# Side-chain replacements in a nanobody against CutA

Target, the divalent-cation tolerance protein CutA from Sphingomonadales: MKAEGPALIWCPFGEEESAAETARALLAEGLVACANIMPEMRSLYIWNGESGEARECGVLFKTDAALLDKAVARLSALPPYDEPAIIGWKADASAPGTAAWLGDLAENHG

Starting nanobody (VHH, 122 residues): QVQLVETGGGLVQPGGSLRLSCTASGFTSPAYYDYWVRQAPGKGLEWLSGIFSDGDYISYARSVKGRFTISRDNAKNTLYLQMNSLQPDDTAVYFCVKTDFGTDYSPYSDYWGQGTQVTVSS

Predicted complex (target, then binder):
Amino acid sequence: MKAEGPALIWCPFGEEESAAETARALLAEGLVACANIMPEMRSLYIWNGESGEARECGVLFKTDAALLDKAVARLSALPPYDEPAIIGWKADASAPGTAAWLGDLAENHG
Amino acid sequence: QVQLVETGGGLVQPGGSLRLSCTASGFTSPAYYDYWVRQAPGKGLEWLSGIFSDGDYISYARSVKGRFTISRDNAKNTLYLQMNSLQPDDTAVYFCVKTDFGTDYSPYSDYWGQGTQVTVSS
Repeated sequence: MKAEGPALIWCPFGEEESAAETARALLAEGLVACANIMPEMRSLYIWNGESGEARECGVLFKTDAALLDKAVARLSALPPYDEPAIIGWKADASAPGTAAWLGDLAENHG
Repeated sequence: QVQLVETGGGLVQPGGSLRLSCTASGFTSPAYYDYWVRQAPGKGLEWLSGIFSDGDYISYARSVKGRFTISRDNAKNTLYLQMNSLQPDDTAVYFCVKTDFGTDYSPYSDYWGQGTQVTVSS
């Protein structure tokens, strides 16, 4: 595939071990080049009209925009299958070395 | 009723080749993502290679890159794994998996074959 610039994916997880397992799968499958795992965060939310709070693990994935939709879809299909609030977006700017590194992921598999 | 049938396993000498096939029947929609995994004796599952339905992205585990080739024939609903330069460490049961990606709120359905044994021994 042709590189289209850096992209990011945010995904919350209930536990760090499941975050690490899922991150390893995406790395092994070549869909992301990096997963930054934040082992503890407080999540405050409204769901079905009710307030909630949880301790969660957050992961920021780095990939190329050419792979963004595939990585999000694959992430949605992996355990624990709990329908996390996955959000992906394209970067407006990046260091040139970072863009080259992430772009190699897309171009080396096409 | 969905079924996956794996064929092509067997005994082969080191350096040899095998082609695995996985034929699907009873599918009501195209599979979104197809992949191969293997399980060596006494070990966990190892993901080997995956291909998306549009065919424009293919990935391989480092352990098999350059030796194995995944492909698909949509007209025959068949997934292939061409395995070259086989070594004793490739001995395992090989499984195909087809993932059906439903609507935004539908659960995914993973369909697994029964597995086919590959044994690499002199």

The site is a largely helical patch of CutA. One side carries A28 and E29, followed by the loop residues G30 and L31. The other carries L67, K70, A73, R74 and A77, while M1 and H109 contribute from the ends of the chain. The surface thus mixes small or greasy side chains with charged ones whose hydrocarbon stems are also available for packing.

In the starting nanobody, CDR1 meets target E29, A73 and R74, while CDR2 gathers around target L31 and K70. Framework residue W47 rests against target A28 and E29, and CDR3 reaches target S76 and A77. Numbering is sequential along each chain and follows no antibody scheme.

All structures and binding effects here are computed, with none measured in a laboratory. Each mutant is made from, and compared with, the parent sequence, meaning the best design up to that point.

## CDR1 and CDR2 around target E29, A73 and R74

In this binder, Y33W is predicted to reduce binding sharply. In the parent sequence, Y33 of CDR1 hydrogen bonds to target E29 and lies against target R74, linking the two sides of the site. With tryptophan, the complex cannot be modelled reliably, so there are no new contacts to inspect. Tryptophan is still aromatic, but it is bulkier and lacks the tyrosine hydroxyl, and either difference could matter. Y33 stays.

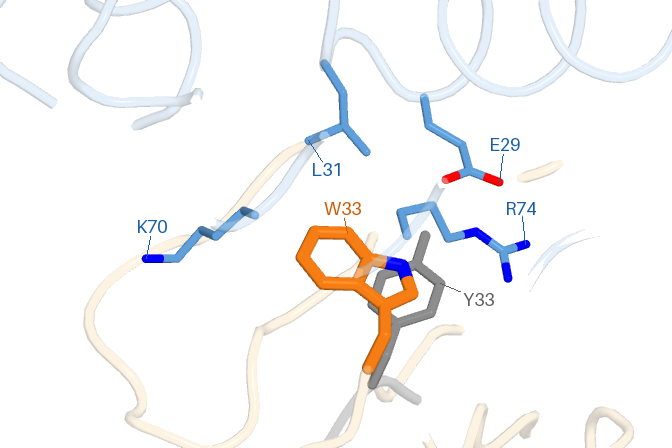
Y33W beside target E29, L31, K70 and R74, with the old side chain in gray, the new one in orange and the target's residues in blue. In every panel, a dashed line is a polar contact in that particular model; some don't hold up in repeat predictions, and the text doesn't count them.

Consider Y57Q, in CDR2. It makes little difference to predicted binding. The tyrosine touches target M1, G30, L31, L67 and H109 and hydrogen bonds to the G30 backbone, whereas glutamine sits against target E29 and bonds to that residue's backbone. Elsewhere, binder Y32 gains contact with target D69 and K70, and binder D56 gains a hydrogen bond to target H109. These additions may offset the loss of the ring. With no net advantage, the parent sequence keeps Y57.

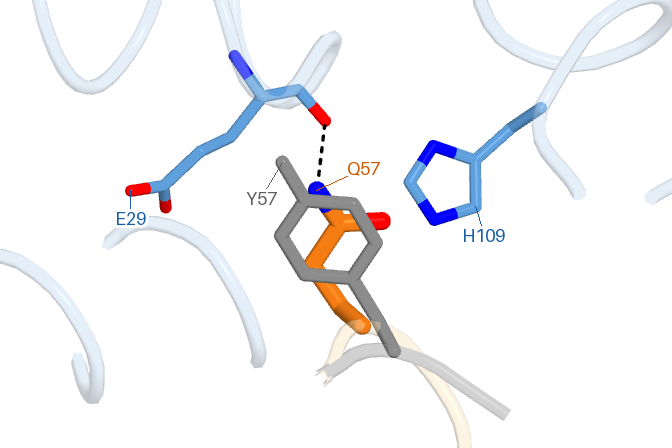
Y57Q with target E29 and H109, the old binder superimposed on the new pose.

For Y33E, the computed effect on binding is unfavorable. The mutant has no dependable pose to compare with the tyrosine's hold on target E29 and R74. Glutamate could in principle pair with R74, but it would also bring a negative charge toward E29. Taken with Y33W, this suggests that the position suits a ring of tyrosine's size tipped with a hydroxyl, and Y33 is retained.

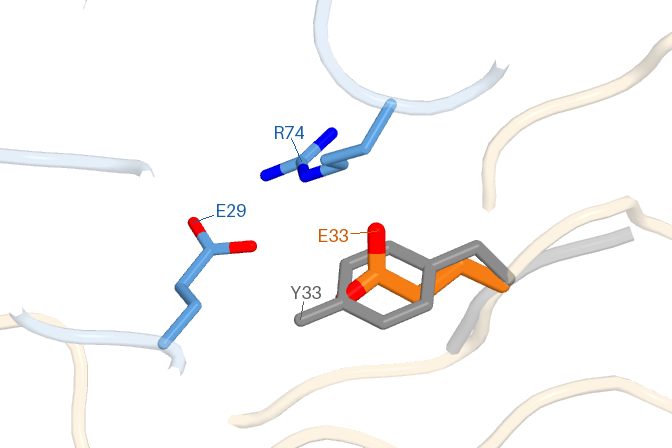
Y33E with target E29 and R74, the mutant placed on the pose of the parent sequence.

If you make Y32I, predicted binding goes down. Y32 of CDR1 lies against target A73, and the isoleucine mutant cannot be placed on the target with confidence. A short, branched side chain may cover the alanine less well than a flat ring does, although no structure confirms this. The replacement is set aside.

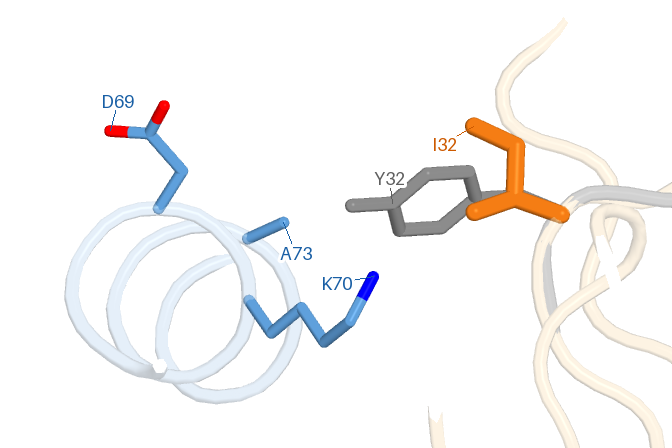
Y32I with target D69, K70 and A73, the mutant placed on the pose of the parent sequence.

The outcome of I58S is no real change in modelled binding. I58 of CDR2 only grazes target H109, and serine similarly brushes H109 and G110. Neither makes a substantial contact, which fits the tolerance of a small polar residue in this background. The parent sequence keeps I58.

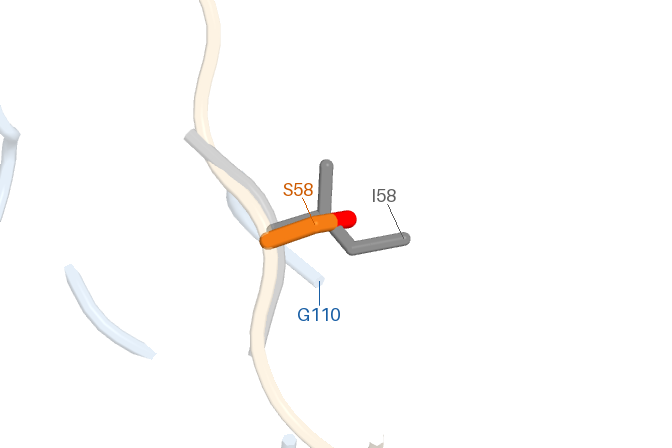
I58S beside target G110.

In this binder, Y35E greatly weakens predicted binding. Y35 of CDR1 makes only glancing contact with target R74, yet the glutamate mutant yields no trustworthy complex. So light a contact does not explain so large an effect. The ring may support neighbouring binder residues, or a negative charge may be unwelcome here. Y35 stays.

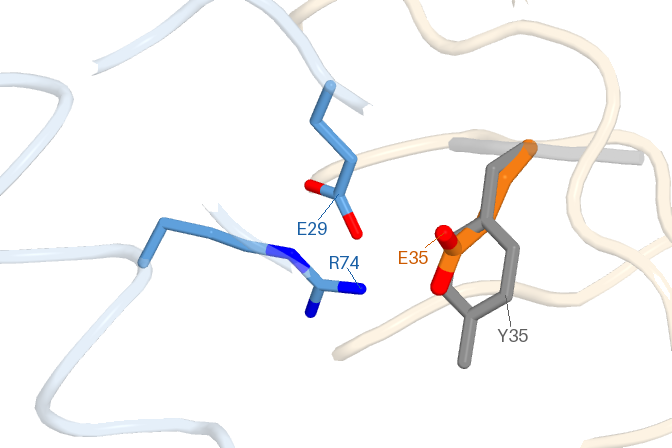
Y35E with target E29 and R74, the mutant placed on the pose of the parent sequence.

## CDR2 against target L31, K70 and the chain ends

Consider F52W. It helps predicted binding a great deal. F52 of CDR2 rests on target L31 and K70, and tryptophan keeps both contacts while also reaching target R74. Its larger ring system plausibly spans the leucine and the long stems of the two basic residues better than a phenyl ring can. F52W is carried forward into the parent sequence.

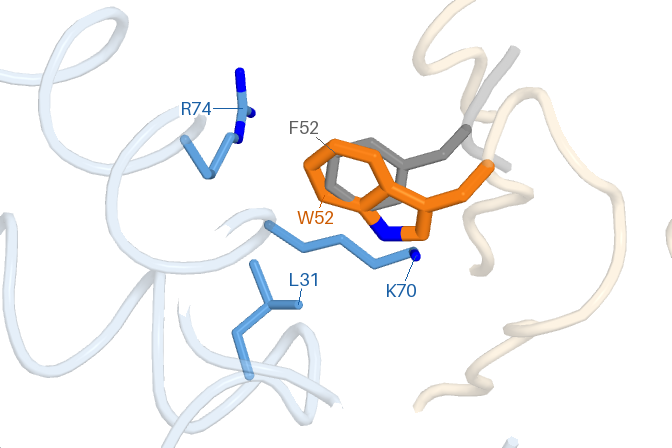
F52W beside target L31, K70 and R74.

For I58Q, the computed effect on binding is strongly unfavorable. In the current parent sequence, I58 skims target H109 and G110, and glutamine skims only H109. The clearer change is next door, where binder Y57 loses a hydrogen bond that it makes in this background to the backbone of target L105. Since serine is tolerated at position 58 in the starting design, polarity alone is an unlikely cause. Glutamine may disturb the seating of Y57, or the loop may be more sensitive with W52 present. I58 is kept.

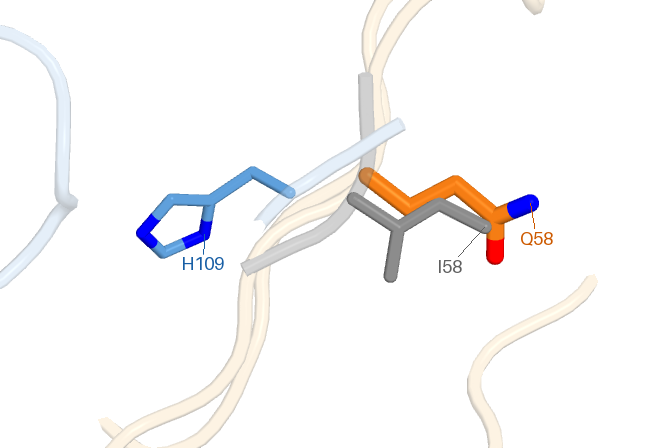
I58Q beside target H109.

If you make D56Y, predicted binding falls steeply. D56 of CDR2 forms a salt bridge with target K70, and the tyrosine mutant has no reliable bound arrangement. The replacement removes the charge and adds a large ring, so this mutant cannot separate a lost ion pair from crowding or a change in loop shape. D56 remains.

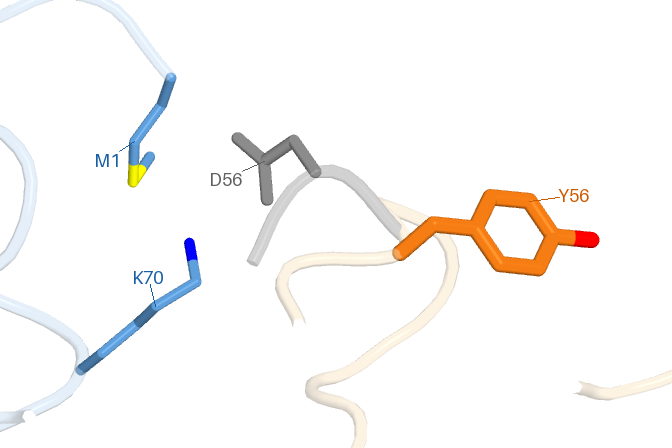
D56Y with target M1 and K70, the mutant placed on the pose of the parent sequence.

## The CDR1 edge and CDR3 near target A77

The outcome of A31N is a predicted gain in binding. Neither alanine nor asparagine at this CDR1 position keeps a consistent contact with CutA. The differences lie elsewhere: F101 of CDR3 comes to rest on target A77, and binder D56 loses its salt bridge to target K70. An indirect effect on how the loops sit is possible, but the contacts do not establish a cause. A31N joins F52W in the parent sequence.

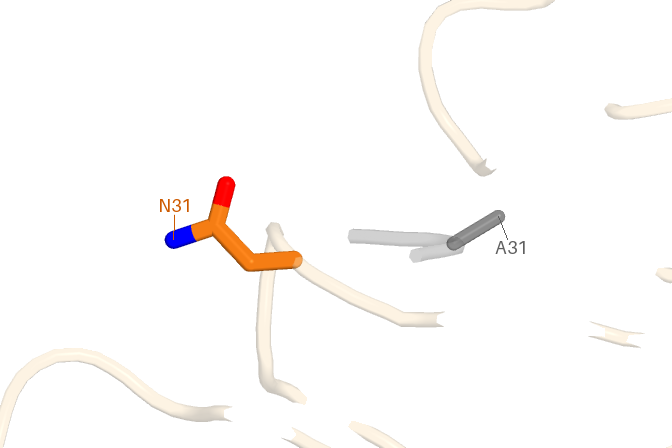
A31N, the old binder superimposed on the new pose, with no target residue near enough to draw.

In this binder, D110M is expected to reduce binding severely. D110 of CDR3 lightly touches target Y81, whereas methionine leans on target A77 and the nanobody shifts on the site. Binder Y33 gains a hydrogen bond to target R74. Binder Y35 gives up the packing it has on R74 in this parent sequence and bonds to the backbone of target A77, while framework W47 moves from target A28 and E29 to A25. The new contacts apparently do not repay the disruption of the old arrangement, and D110 stays.

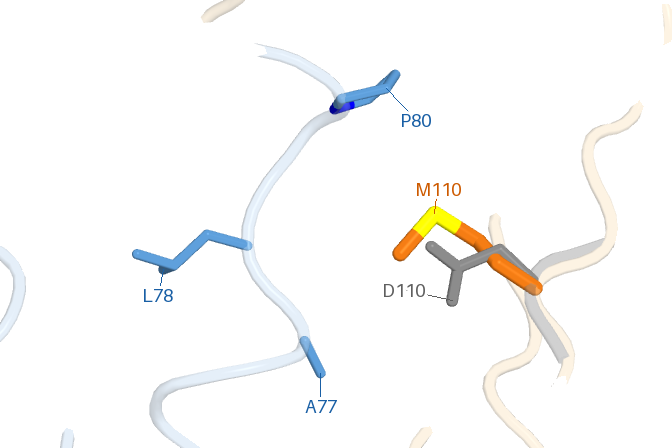
D110M with target A77, L78 and P80, the old binder superimposed on the new pose.

## CDR2 and CDR1 across target G30, K70 and R74

Consider Y57M. It hurts modelled binding. In this parent sequence, Y57 nestles among target M1, G30, L31, L67, K70, A106 and H109, with hydrogen bonds to the backbones of G30 and L105. Methionine preserves much of the packing but loses those bonds and the contacts with G30 and A106. Glutamine, which is neutral in the starting design, does make a backbone bond, so polar anchoring may matter here, though the two backgrounds differ. Y57 is retained.

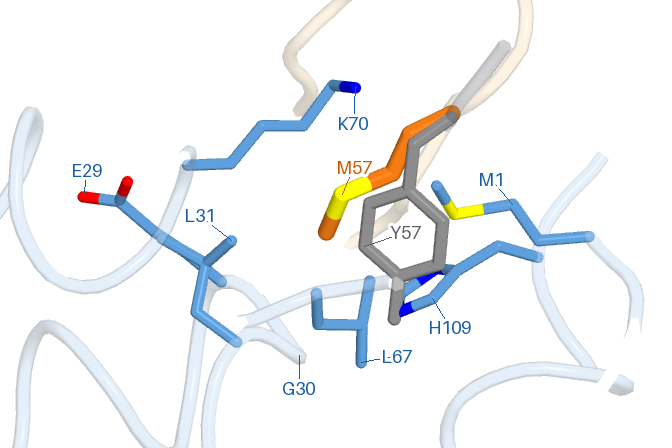
Y57M among target M1, E29, G30, L31, L67, K70 and H109.

For W52D, the predicted effect on binding is highly unfavorable. W52 covers target L31, K70 and R74, and with aspartate no convincing pose emerges. An acid might seem a natural partner for two basic residues, but aspartate is short and offers the leucine little. The order of tryptophan, phenylalanine and aspartate suggests that broad aromatic surface matters more here than complementary charge. W52 stays.

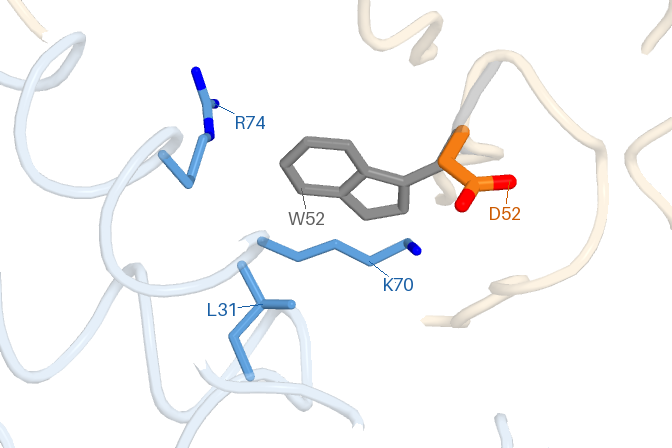
W52D with target L31, K70 and R74, the mutant placed on the pose of the parent sequence.

If you make D56I, computed binding drops a long way. D56 now only brushes target M1 and K70, yet the isoleucine mutant cannot be positioned reliably. The salt bridge is already absent from this parent sequence, so its loss cannot explain both D56I and D56Y. A reading that fits both is that a small polar residue supports the CDR2 turn where a bulkier, more hydrophobic one does not. D56 is kept.

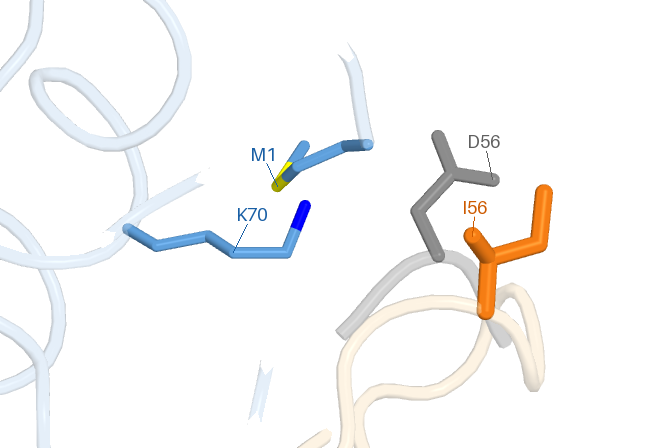
D56I with target M1 and K70, the mutant placed on the pose of the parent sequence.

The outcome of Y35E, now made alongside N31 and W52, is a large loss of predicted binding. Here Y35 lies against target R74. Glutamate forms a salt bridge with that arginine but also sits close to the like charge of target E29. Repulsion and the missing ring probably outweigh the new ion pair, which would also fit the result in the starting design. The parent sequence keeps Y35.

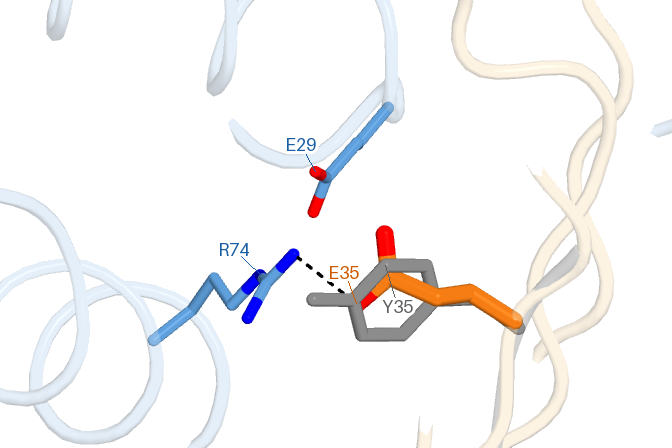
Y35E beside target E29 and R74.

## CDR3 along target S76, A77 and Y81

In this binder, Y108S is predicted to boost binding. Y108 of CDR3 lies against target S76 and A77, while serine touches only A77. Reduced contact does not itself explain a gain. Perhaps the smaller side chain lets CDR3 settle more comfortably against the helix. Y108S is carried forward.

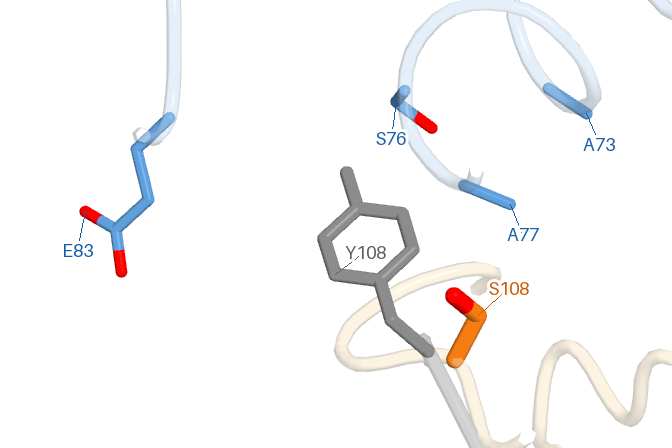
Y108S with target A73, S76, A77 and E83.

Consider D110L. It badly hurts predicted binding. D110 sits at the fringe of target A77 and Y81, whereas leucine makes no lasting contact with CutA, and binder S108 loses its hold on target A77. Both methionine and leucine disturb contacts beyond their own position, suggesting that the aspartate helps organize CDR3 in a way these hydrophobic residues cannot. D110 stays.

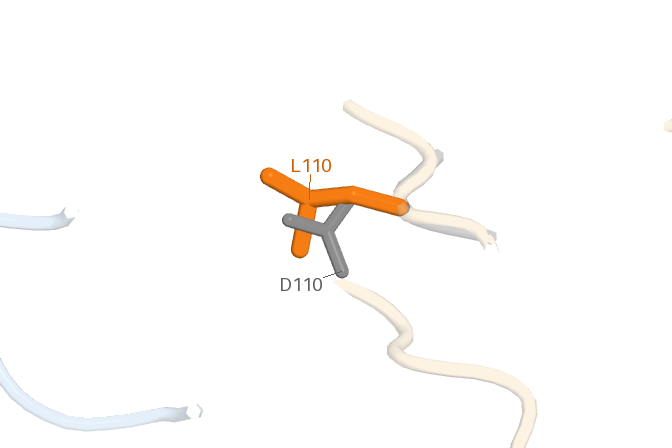
D110L, the old binder superimposed on the new pose, with no target residue near enough to draw.

## The whole interface

The best design is A31N+F52W+Y108S. It has a confidently modelled interface and is predicted to bind far better than the starting nanobody.

Its sequence: QVQLVETGGGLVQPGGSLRLSCTASGFTSPNYYDYWVRQAPGKGLEWLSGIWSDGDYISYARSVKGRFTISRDNAKNTLYLQMNSLQPDDTAVYFCVKTDFGTDYSPSSDYWGQGTQVTVSS

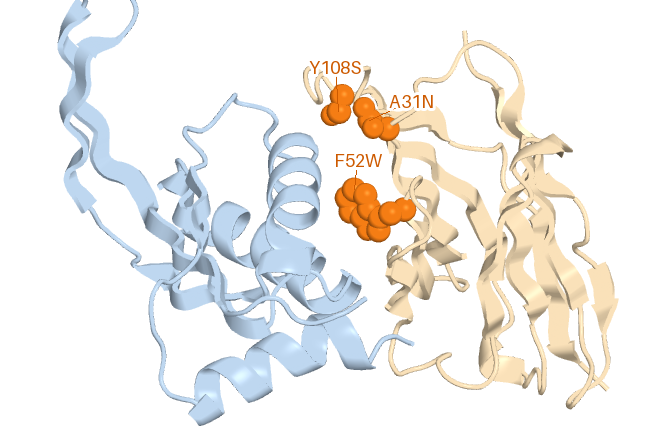
The whole final complex, with CutA in pale blue, the nanobody in pale orange and the side chains of A31N+F52W+Y108S as orange spheres.

The predictions favor a binder that lays aromatic side chains across target L31, K70 and R74 and secures them with polar contacts. At binder position 52, tryptophan does best of the residues tried, reaching all three. Tyrosine is preferred at 33 and 35, where both rings lie on target R74, with Y33 hydrogen bonded to target E29 and Y35 to R74. Binder Y57 combines broad packing with bonds to the target backbone at G30 and L105, although glutamine does about as well in the starting background.

Several positions that are not varied complete the modelled interface. Binder W47 covers target A28 and E29, binder D54 pairs with target K70, and binder S59 bonds to the backbone of target E29. In CDR3, T99 hydrogen bonds to target R74, F101 rests on target A73 and R74, and Y105 also meets A73. At the edges, the predictions favor small polar residues on the binder: asparagine at 31, serine at 108, and aspartate at 56 and 110.

They disfavor acids at binder positions 33, 35 and 52, despite the nearby positive charges, and large hydrophobic side chains at 56 and 110. They also argue against tryptophan at 33, isoleucine at 32, methionine at 57 and glutamine at 58. Light contact with CutA does not make a position free to change, since some of the largest predicted losses come from residues that hardly meet the target.